A binder for this site on the addiction module toxin RelE, from the Microgenomates group, has to cover a mostly helical surface where hydrophobic side chains lie among lysines, an arginine and other polar groups. The chemical problem is to bury the greasy parts without cutting charged groups off from water or a partner.

Target sequence: MYKLIFYRTSRGEEPVSKYLKTLDIKVRVKFYKLLTLLENLGPSLKRPYADLLKNKIYELRIKHGSNQYRTLYFFFERDYIVITHGFTKKTSRVLEAEIKRAEVYREDFQKQIIKGEKYGSKKI

The starting design, a 65-residue helical minibinder: MSLLQMGLEILLEALENASGDKKKEIAKLIQDVLEMMKIYGSDKDDEDYKKIYKEGKEALKKYKV

Predicted structure:
């Protein structure tokens, strides 16, 4: 079982929480269900629900109506999953920019850990 | 508080504010979340978890979906 963390900016905002609040209730609940599966299955959660993108950035996938919704995440240490942010996929070019965003958030998360920022995690 | 508890709280609030076919739709989502809570309920001994689970079950009885 993994420990799921929502990445928090230096200003205290959680990009994924902000994104989820913009979604229709059906999609938001589907994300809570899928995040629960990810927390319990970790790397065992596969296509069509999750996939590796690039540079160890992974995606969770929800399809609803004509829209495709995504949250991006990465693994940290042995037992942590860090959710960086979410977005609604319009084109494949949008995905490249969002991967870069997730990489920036990962770097900031790692810097915060080095500075001793609180995430309730300890070396495992 | 677990992700499923958060989801159920949102659904119960939405159910109170909904009407007609929207209530049916929300009730189906509540049923799905309750089923997942039975499977992944590692917090089953938690009083808040038990309370909201029971509240969800009672809400479904009320709307008979």
């Amino acid at each position: 079982m993994y420990k799921l963390i929502f990445y928090r900016t230096s200003r205290g905002e959680e990009p994924v929480s902000k994104y989820l609040k913009t979604l229709d209730i059906k999609v938001r609940v589907k994300f809570y269900k899928l995040l629960t599966l990810l927390e319990n299955l970790g790397p065992s959660l596969k296509r069509p629900y999750a996939d590796l993108l690039k540079n160890k950035i992974y995606e969770l996938r929800i399809k609803h109506g004509s829209n495709q919704y995504r949250t991006l995440y990465f693994f940290f240490e042995r037992d942590y999953i860090v959710i960086t942010h979410g977005f609604t996929k319009k084109t494949s070019r949008v995905l490249e920019a969002e991967i870069k965003r997730a990489e920036v958030y990962r770097e900031d998360f790692q810097k915060q850990i080095i500075k001793g920022e609180k995430y309730g995690s300890k070396k495992i | 508080m677990s992700l499923l508890q958060m989801g159920l709280e949102i659904l119960l609030e939405a159910l109170e504010n909904a009407s007609g076919d929207k209530k049916k739709e929300i009730a189906k989502l509540i049923q799905d979340v309750l089923e997942m809570m039975k499977i992944y309920g590692s917090d089953k001994d938690d009083e808040d978890y038990k309370k909201i689970y029971k509240e969800g079950k009672e809400a479904l009885k009320k709307y008979k979906v």

The binder's first helix lies against target I25, V29, Y32, K33, L35 and T36, and its second meets target K26, K33, T36, L37 and N40. All structures and outcomes here are computed predictions, with no measured affinities behind them. Each variant is made from the best design so far and compared with it; swaps always refer to binder residues.

L3Y/M6G/Y40L is expected to hurt badly. In the starting design, binder L3 and M6 rest on target Y32, and binder Y40 covers target T36, L37 and N40. The variant cannot be placed reliably on the target, so the three swaps cannot be told apart.

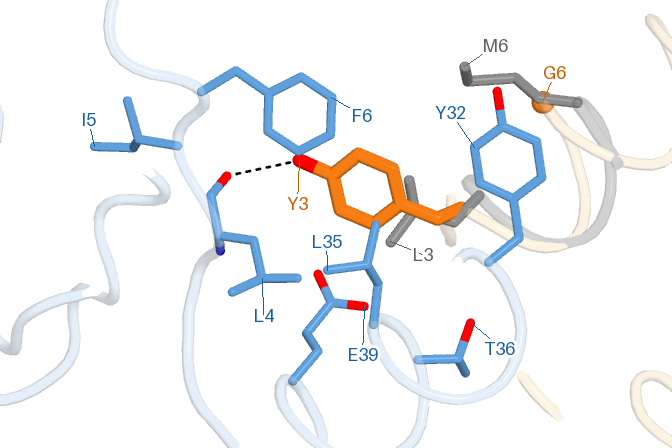
L3Y and M6G near target Y32, L35 and T36, with old side chains gray, new ones orange and target residues blue. Here and below, any dashes link polar atoms that lie close in one sampled model; only those that persist from model to model count as bonds in the text.

L4S/E25D/D32S is far inferior by the score. Binder L4 had packed against target K33 and T36, while binder E25 and D32 paired with target K26 and K33. Serine supplies neither leucine's bulk nor aspartate's charge, which may explain why no dependable binding mode emerges.

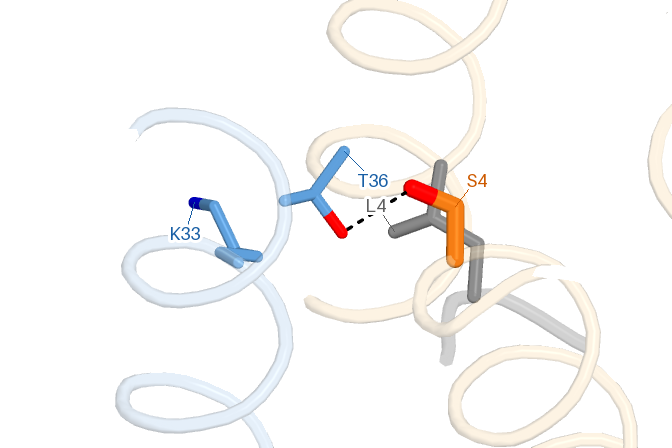
L4S beside target K33 and T36.

L3F is expected to help. Leucine at this first-helix position touches only target Y32 and L35; phenylalanine keeps both and also reaches target L4, F6 and E39. The broad ring probably fills this largely hydrophobic patch better. Although the salt bridge from binder D32 to target K33 drops out of the model, L3F is carried forward.

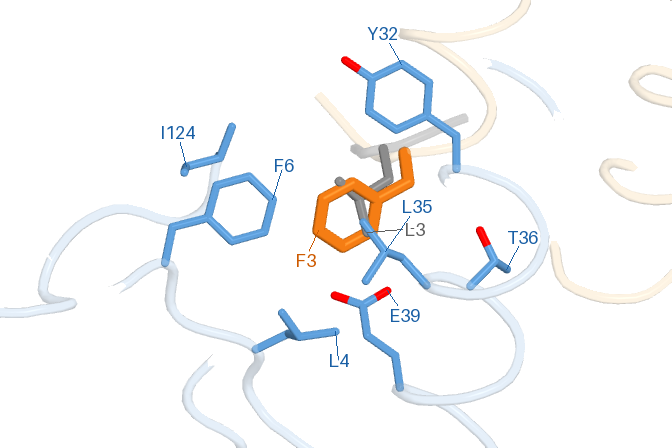
L3F among target L4, F6, Y32, L35 and E39.

With M6Q/G7A/S42K, the score is essentially unchanged. Binder Q6 adds a hydrogen bond to target Y32, A7 settles against target V29 and Y32 where glycine hardly reached, and loop residue K42 touches target M1 and pairs with target E39. These extra contacts bring no net gain, and the swaps are not kept.

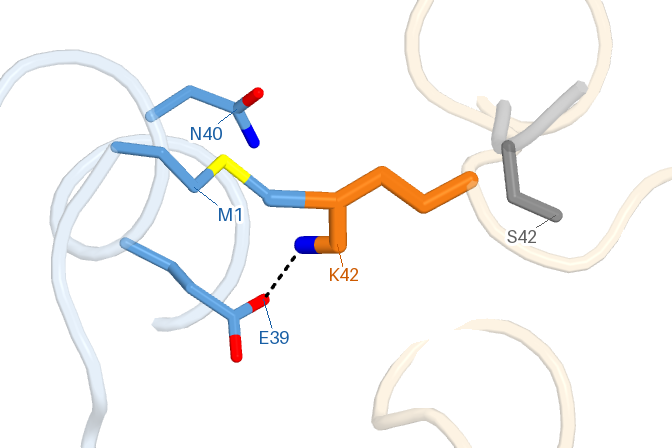
S42K near target M1, E39 and N40.

Y40A is expected to hurt severely. The tyrosine on the binder's second helix spans target T36, L37 and N40, whereas alanine holds no lasting contact. As this is the only swap, the loss belongs to this position, most likely because a methyl group leaves that surface uncovered.

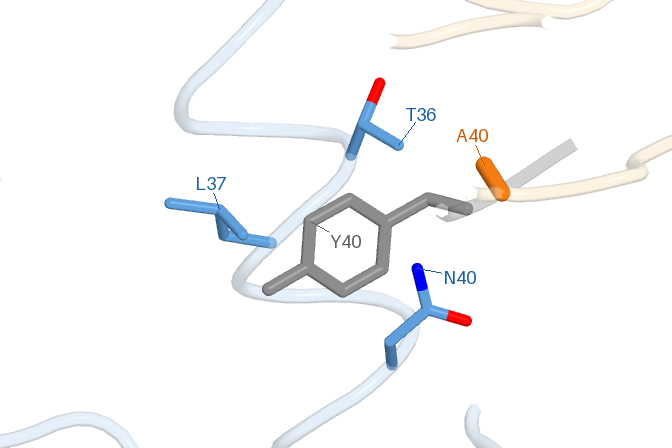
Y40A opposite target T36, L37 and N40.

The score puts F3L/L11V/L29Q far below the best design so far. Binder L3 gives up target L4, F6 and E39, and the shorter V11 only grazes target I25 and V29. Position 29 makes little contact either way. New packing of binder A14 on target I25 and the restored D32 salt bridge do not compensate. Undoing L3F probably explains part of the drop.

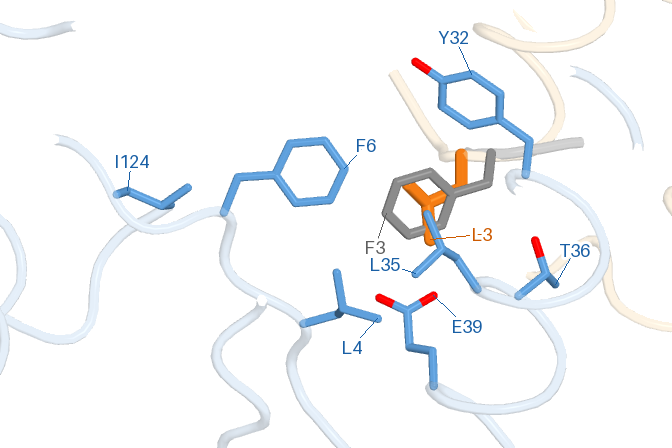
F3L near target L4, F6, Y32, L35 and E39.

For F3T, the expectation is a heavy loss. Threonine is small and polar, so it presumably cannot replace the ring's packing on target L4, F6, Y32 and L35. This one swap leaves the binder's placement uncertain.

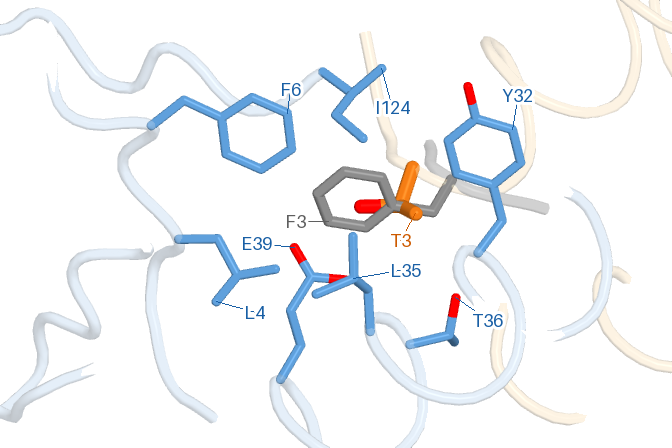
F3T facing target L4, F6, Y32 and L35.

M6Q/K44P/V65Q is expected to make little difference. Glutamine lies against target Y32 as methionine does, and binder loop positions 44 and 65 stay clear of the target before and after. Position 6 appears to tolerate a polar tip, but F3 remains the only change retained.

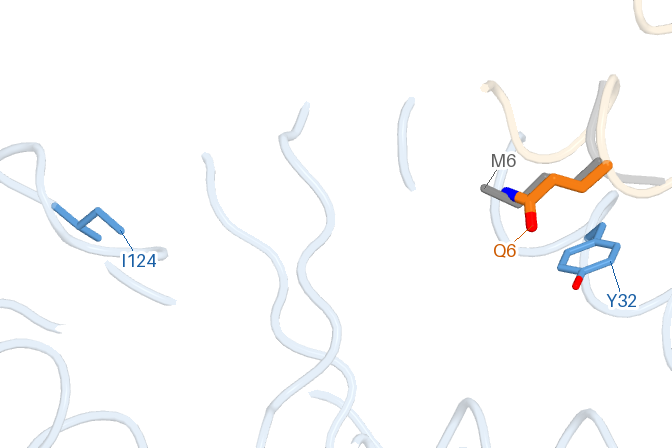
M6Q beside target Y32 and I124.

L4I/I10V/Y40W proves much inferior by the score. Binder I4 keeps target K33 and T36 and gains a backbone hydrogen bond to T36, but V10 loses target Y32, retaining only I25. Binder W40 trades target T36 for L41. The lost packing may be responsible, as may the two β-branched side chains, which tend to suit helices poorly.

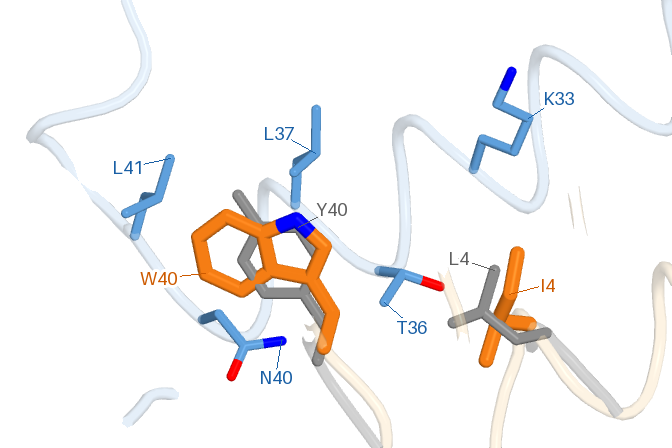
Y40W and L4I along target K33, T36, L37, N40 and L41.

M6Q/I10Q/L29D is superior by the score. Binder Q6 stays on target Y32. Q10 leaves target I25 but still packs on Y32, and its amide hydrogen-bonds to target R28 and Y32. On the second helix, D29 forms a salt bridge with target K26, which leucine only brushed, while binder E25 loses its own. Since M6Q appeared in two neutral variants, the gain more likely comes from position 10, position 29 or both. All three swaps join F3 in the best design so far.

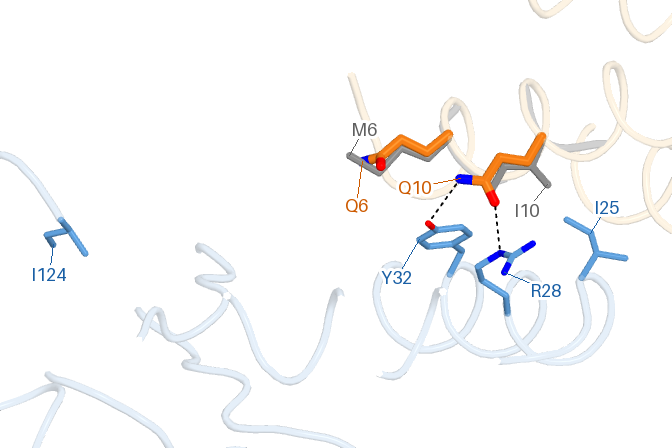
I10Q and M6Q near target I25, R28 and Y32.

D32Y is expected to do serious harm. In the best design so far, binder D32 is again paired with target K33. Tyrosine removes that charge and adds a bulky ring, and no convincing complex is predicted. Crowding may matter as well as charge, since the L3F variant fared well without this bridge.

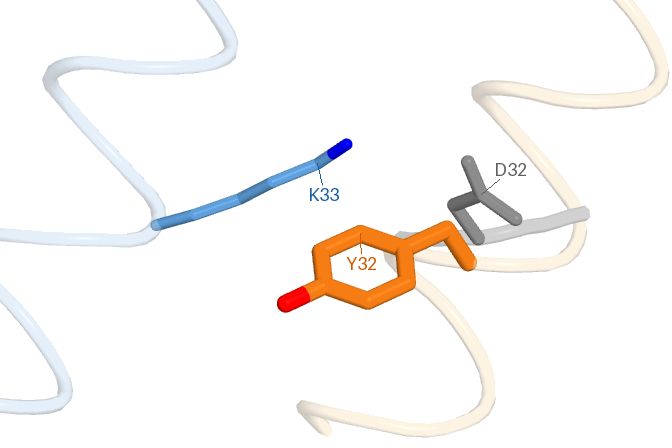
D32Y next to target K33.

Q10L/Q31K/L60F comes out about level. Binder L10 replaces glutamine's hydrogen bonds with packing on target R28, V29 and Y32, and binder E25 regains its bridge to target K26. Binder positions 31 and 60 remain off the interface. Nonpolar packing can apparently stand in for the hydrogen bonds, though with no advantage, so Q10 stays.

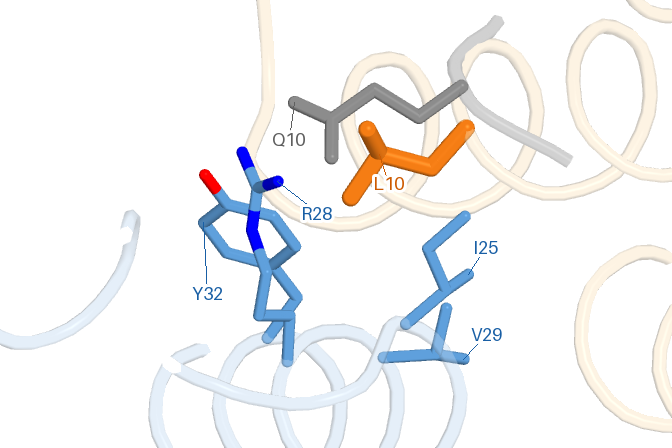
Q10L among target I25, R28, V29 and Y32.

By the score, L11D/D29F/Y40M is greatly inferior. It puts a charge where binder L11 met hydrophobic target V29, removes the acid paired with target K26, and takes the ring off target T36, L37 and N40. Any of these could account for the lack of a reliable docked structure.

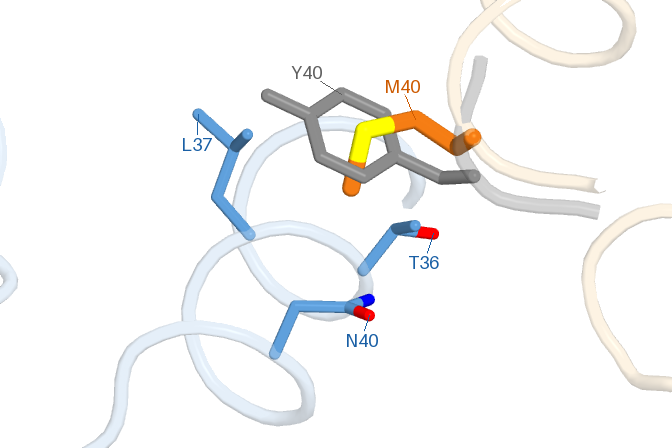
Y40M, overlaid on the earlier design's pose, with target T36, L37 and N40.

F3I is expected to hurt. Isoleucine touches only target Y32, losing L4, F6, L35 and E39, although binder E25 pairs with target K26 again. Hydrophobicity alone seems insufficient here: this compact, branched side chain lacks phenylalanine's reach.

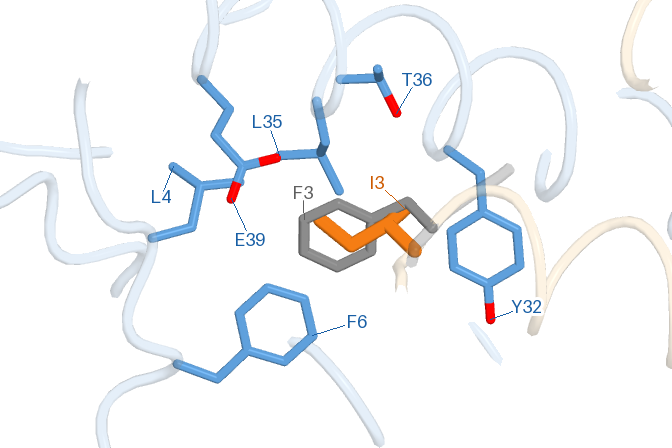
F3I near target L4, F6, Y32 and L35.

K23A/K57E/L60F leaves the score about where it was. These positions on the binder's second and third helices have no persistent target contact with either side chain, which fits the flat result. None of the swaps is adopted.

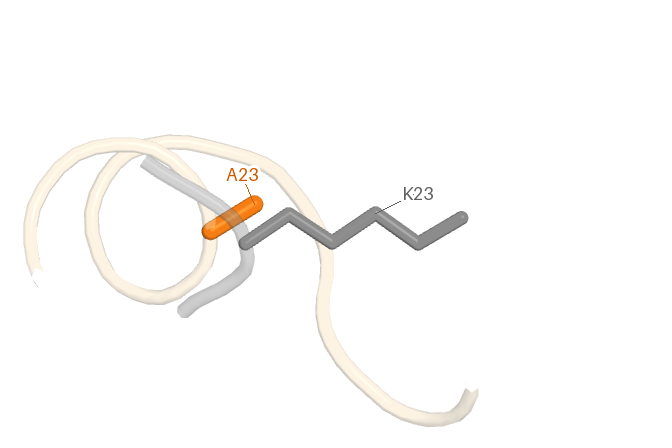
K23A, with no target residue close enough to be drawn.

E25G is expected neither to help nor to hurt. Binder E25 only skims target K26 in this design, as does glycine. With binder D29 already pairing with that lysine, a second acid is probably dispensable, but removing it gains nothing and E25 stays.

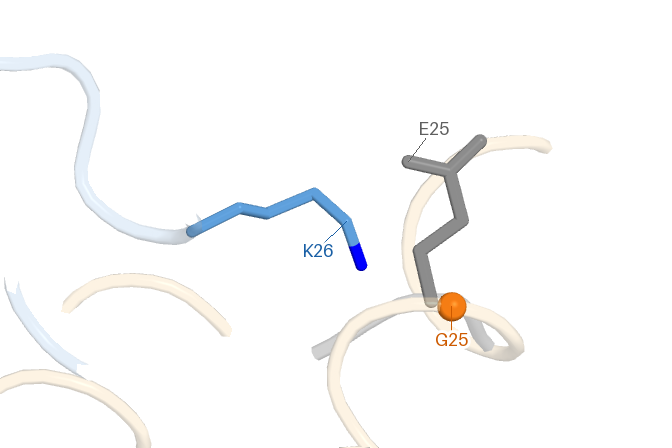
E25G near target K26.

L11Q/E25S/D29S is expected to hurt greatly. It makes the binder's contact with target V29 polar and removes both acids near target K26, and the model finds no trustworthy arrangement. Given the tolerance of E25G, L11Q and D29S are the likelier causes, though neither is tested alone.

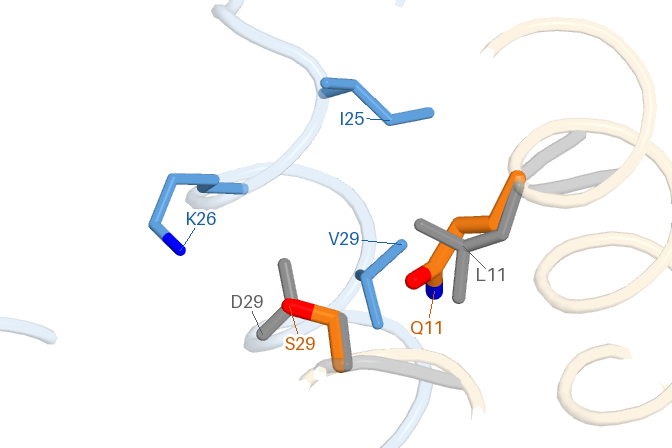
L11Q and D29S, overlaid on the earlier design's pose, with target I25, K26 and V29.

The best design overall carries L3F/M6Q/I10Q/L29D. It is far superior to the start by the score, and its interface is predicted with confidence.

Its sequence: MSFLQQGLEQLLEALENASGDKKKEIAKDIQDVLEMMKIYGSDKDDEDYKKIYKEGKEALKKYKV

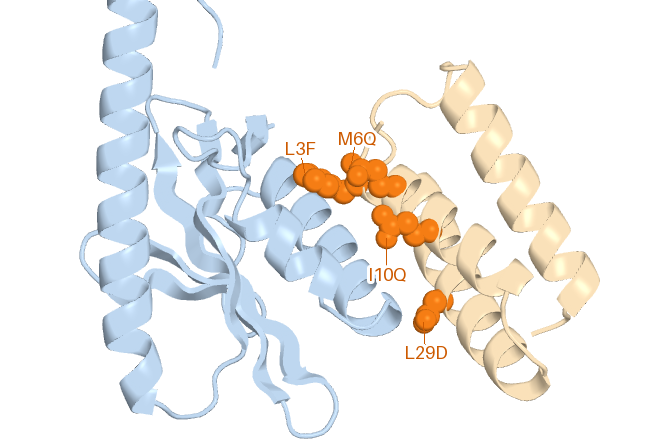
The whole final complex, with the target pale blue, the binder pale orange and side chains that differ from the start as orange spheres.

The predictions favor a binder anchored by two rings. Phenylalanine at binder position 3 covers target L4, F6, Y32 and L35, and outperforms leucine, isoleucine and threonine. Tyrosine at position 40 covers target T36, L37 and N40; alanine is costly there, and other replacements appear only in poor combined variants.

Between the rings, the favored design keeps binder L4 and M36 against target K33, and binder L11 on target V29. The evidence is weaker here, because positions 4 and 11 change only alongside other swaps and position 36 is never varied. Binder position 6 accepts methionine or glutamine, and position 10 glutamine or leucine, each reaching target Y32. Aspartates at binder positions 29 and 32 complement target K26 and K33.

The predictions argue against shrinking either ring or putting tyrosine at position 32 and, more tentatively, against making positions 4 and 11 polar or leaving target K26 without an acid. The swaps tried away from the interface offer no expected benefit.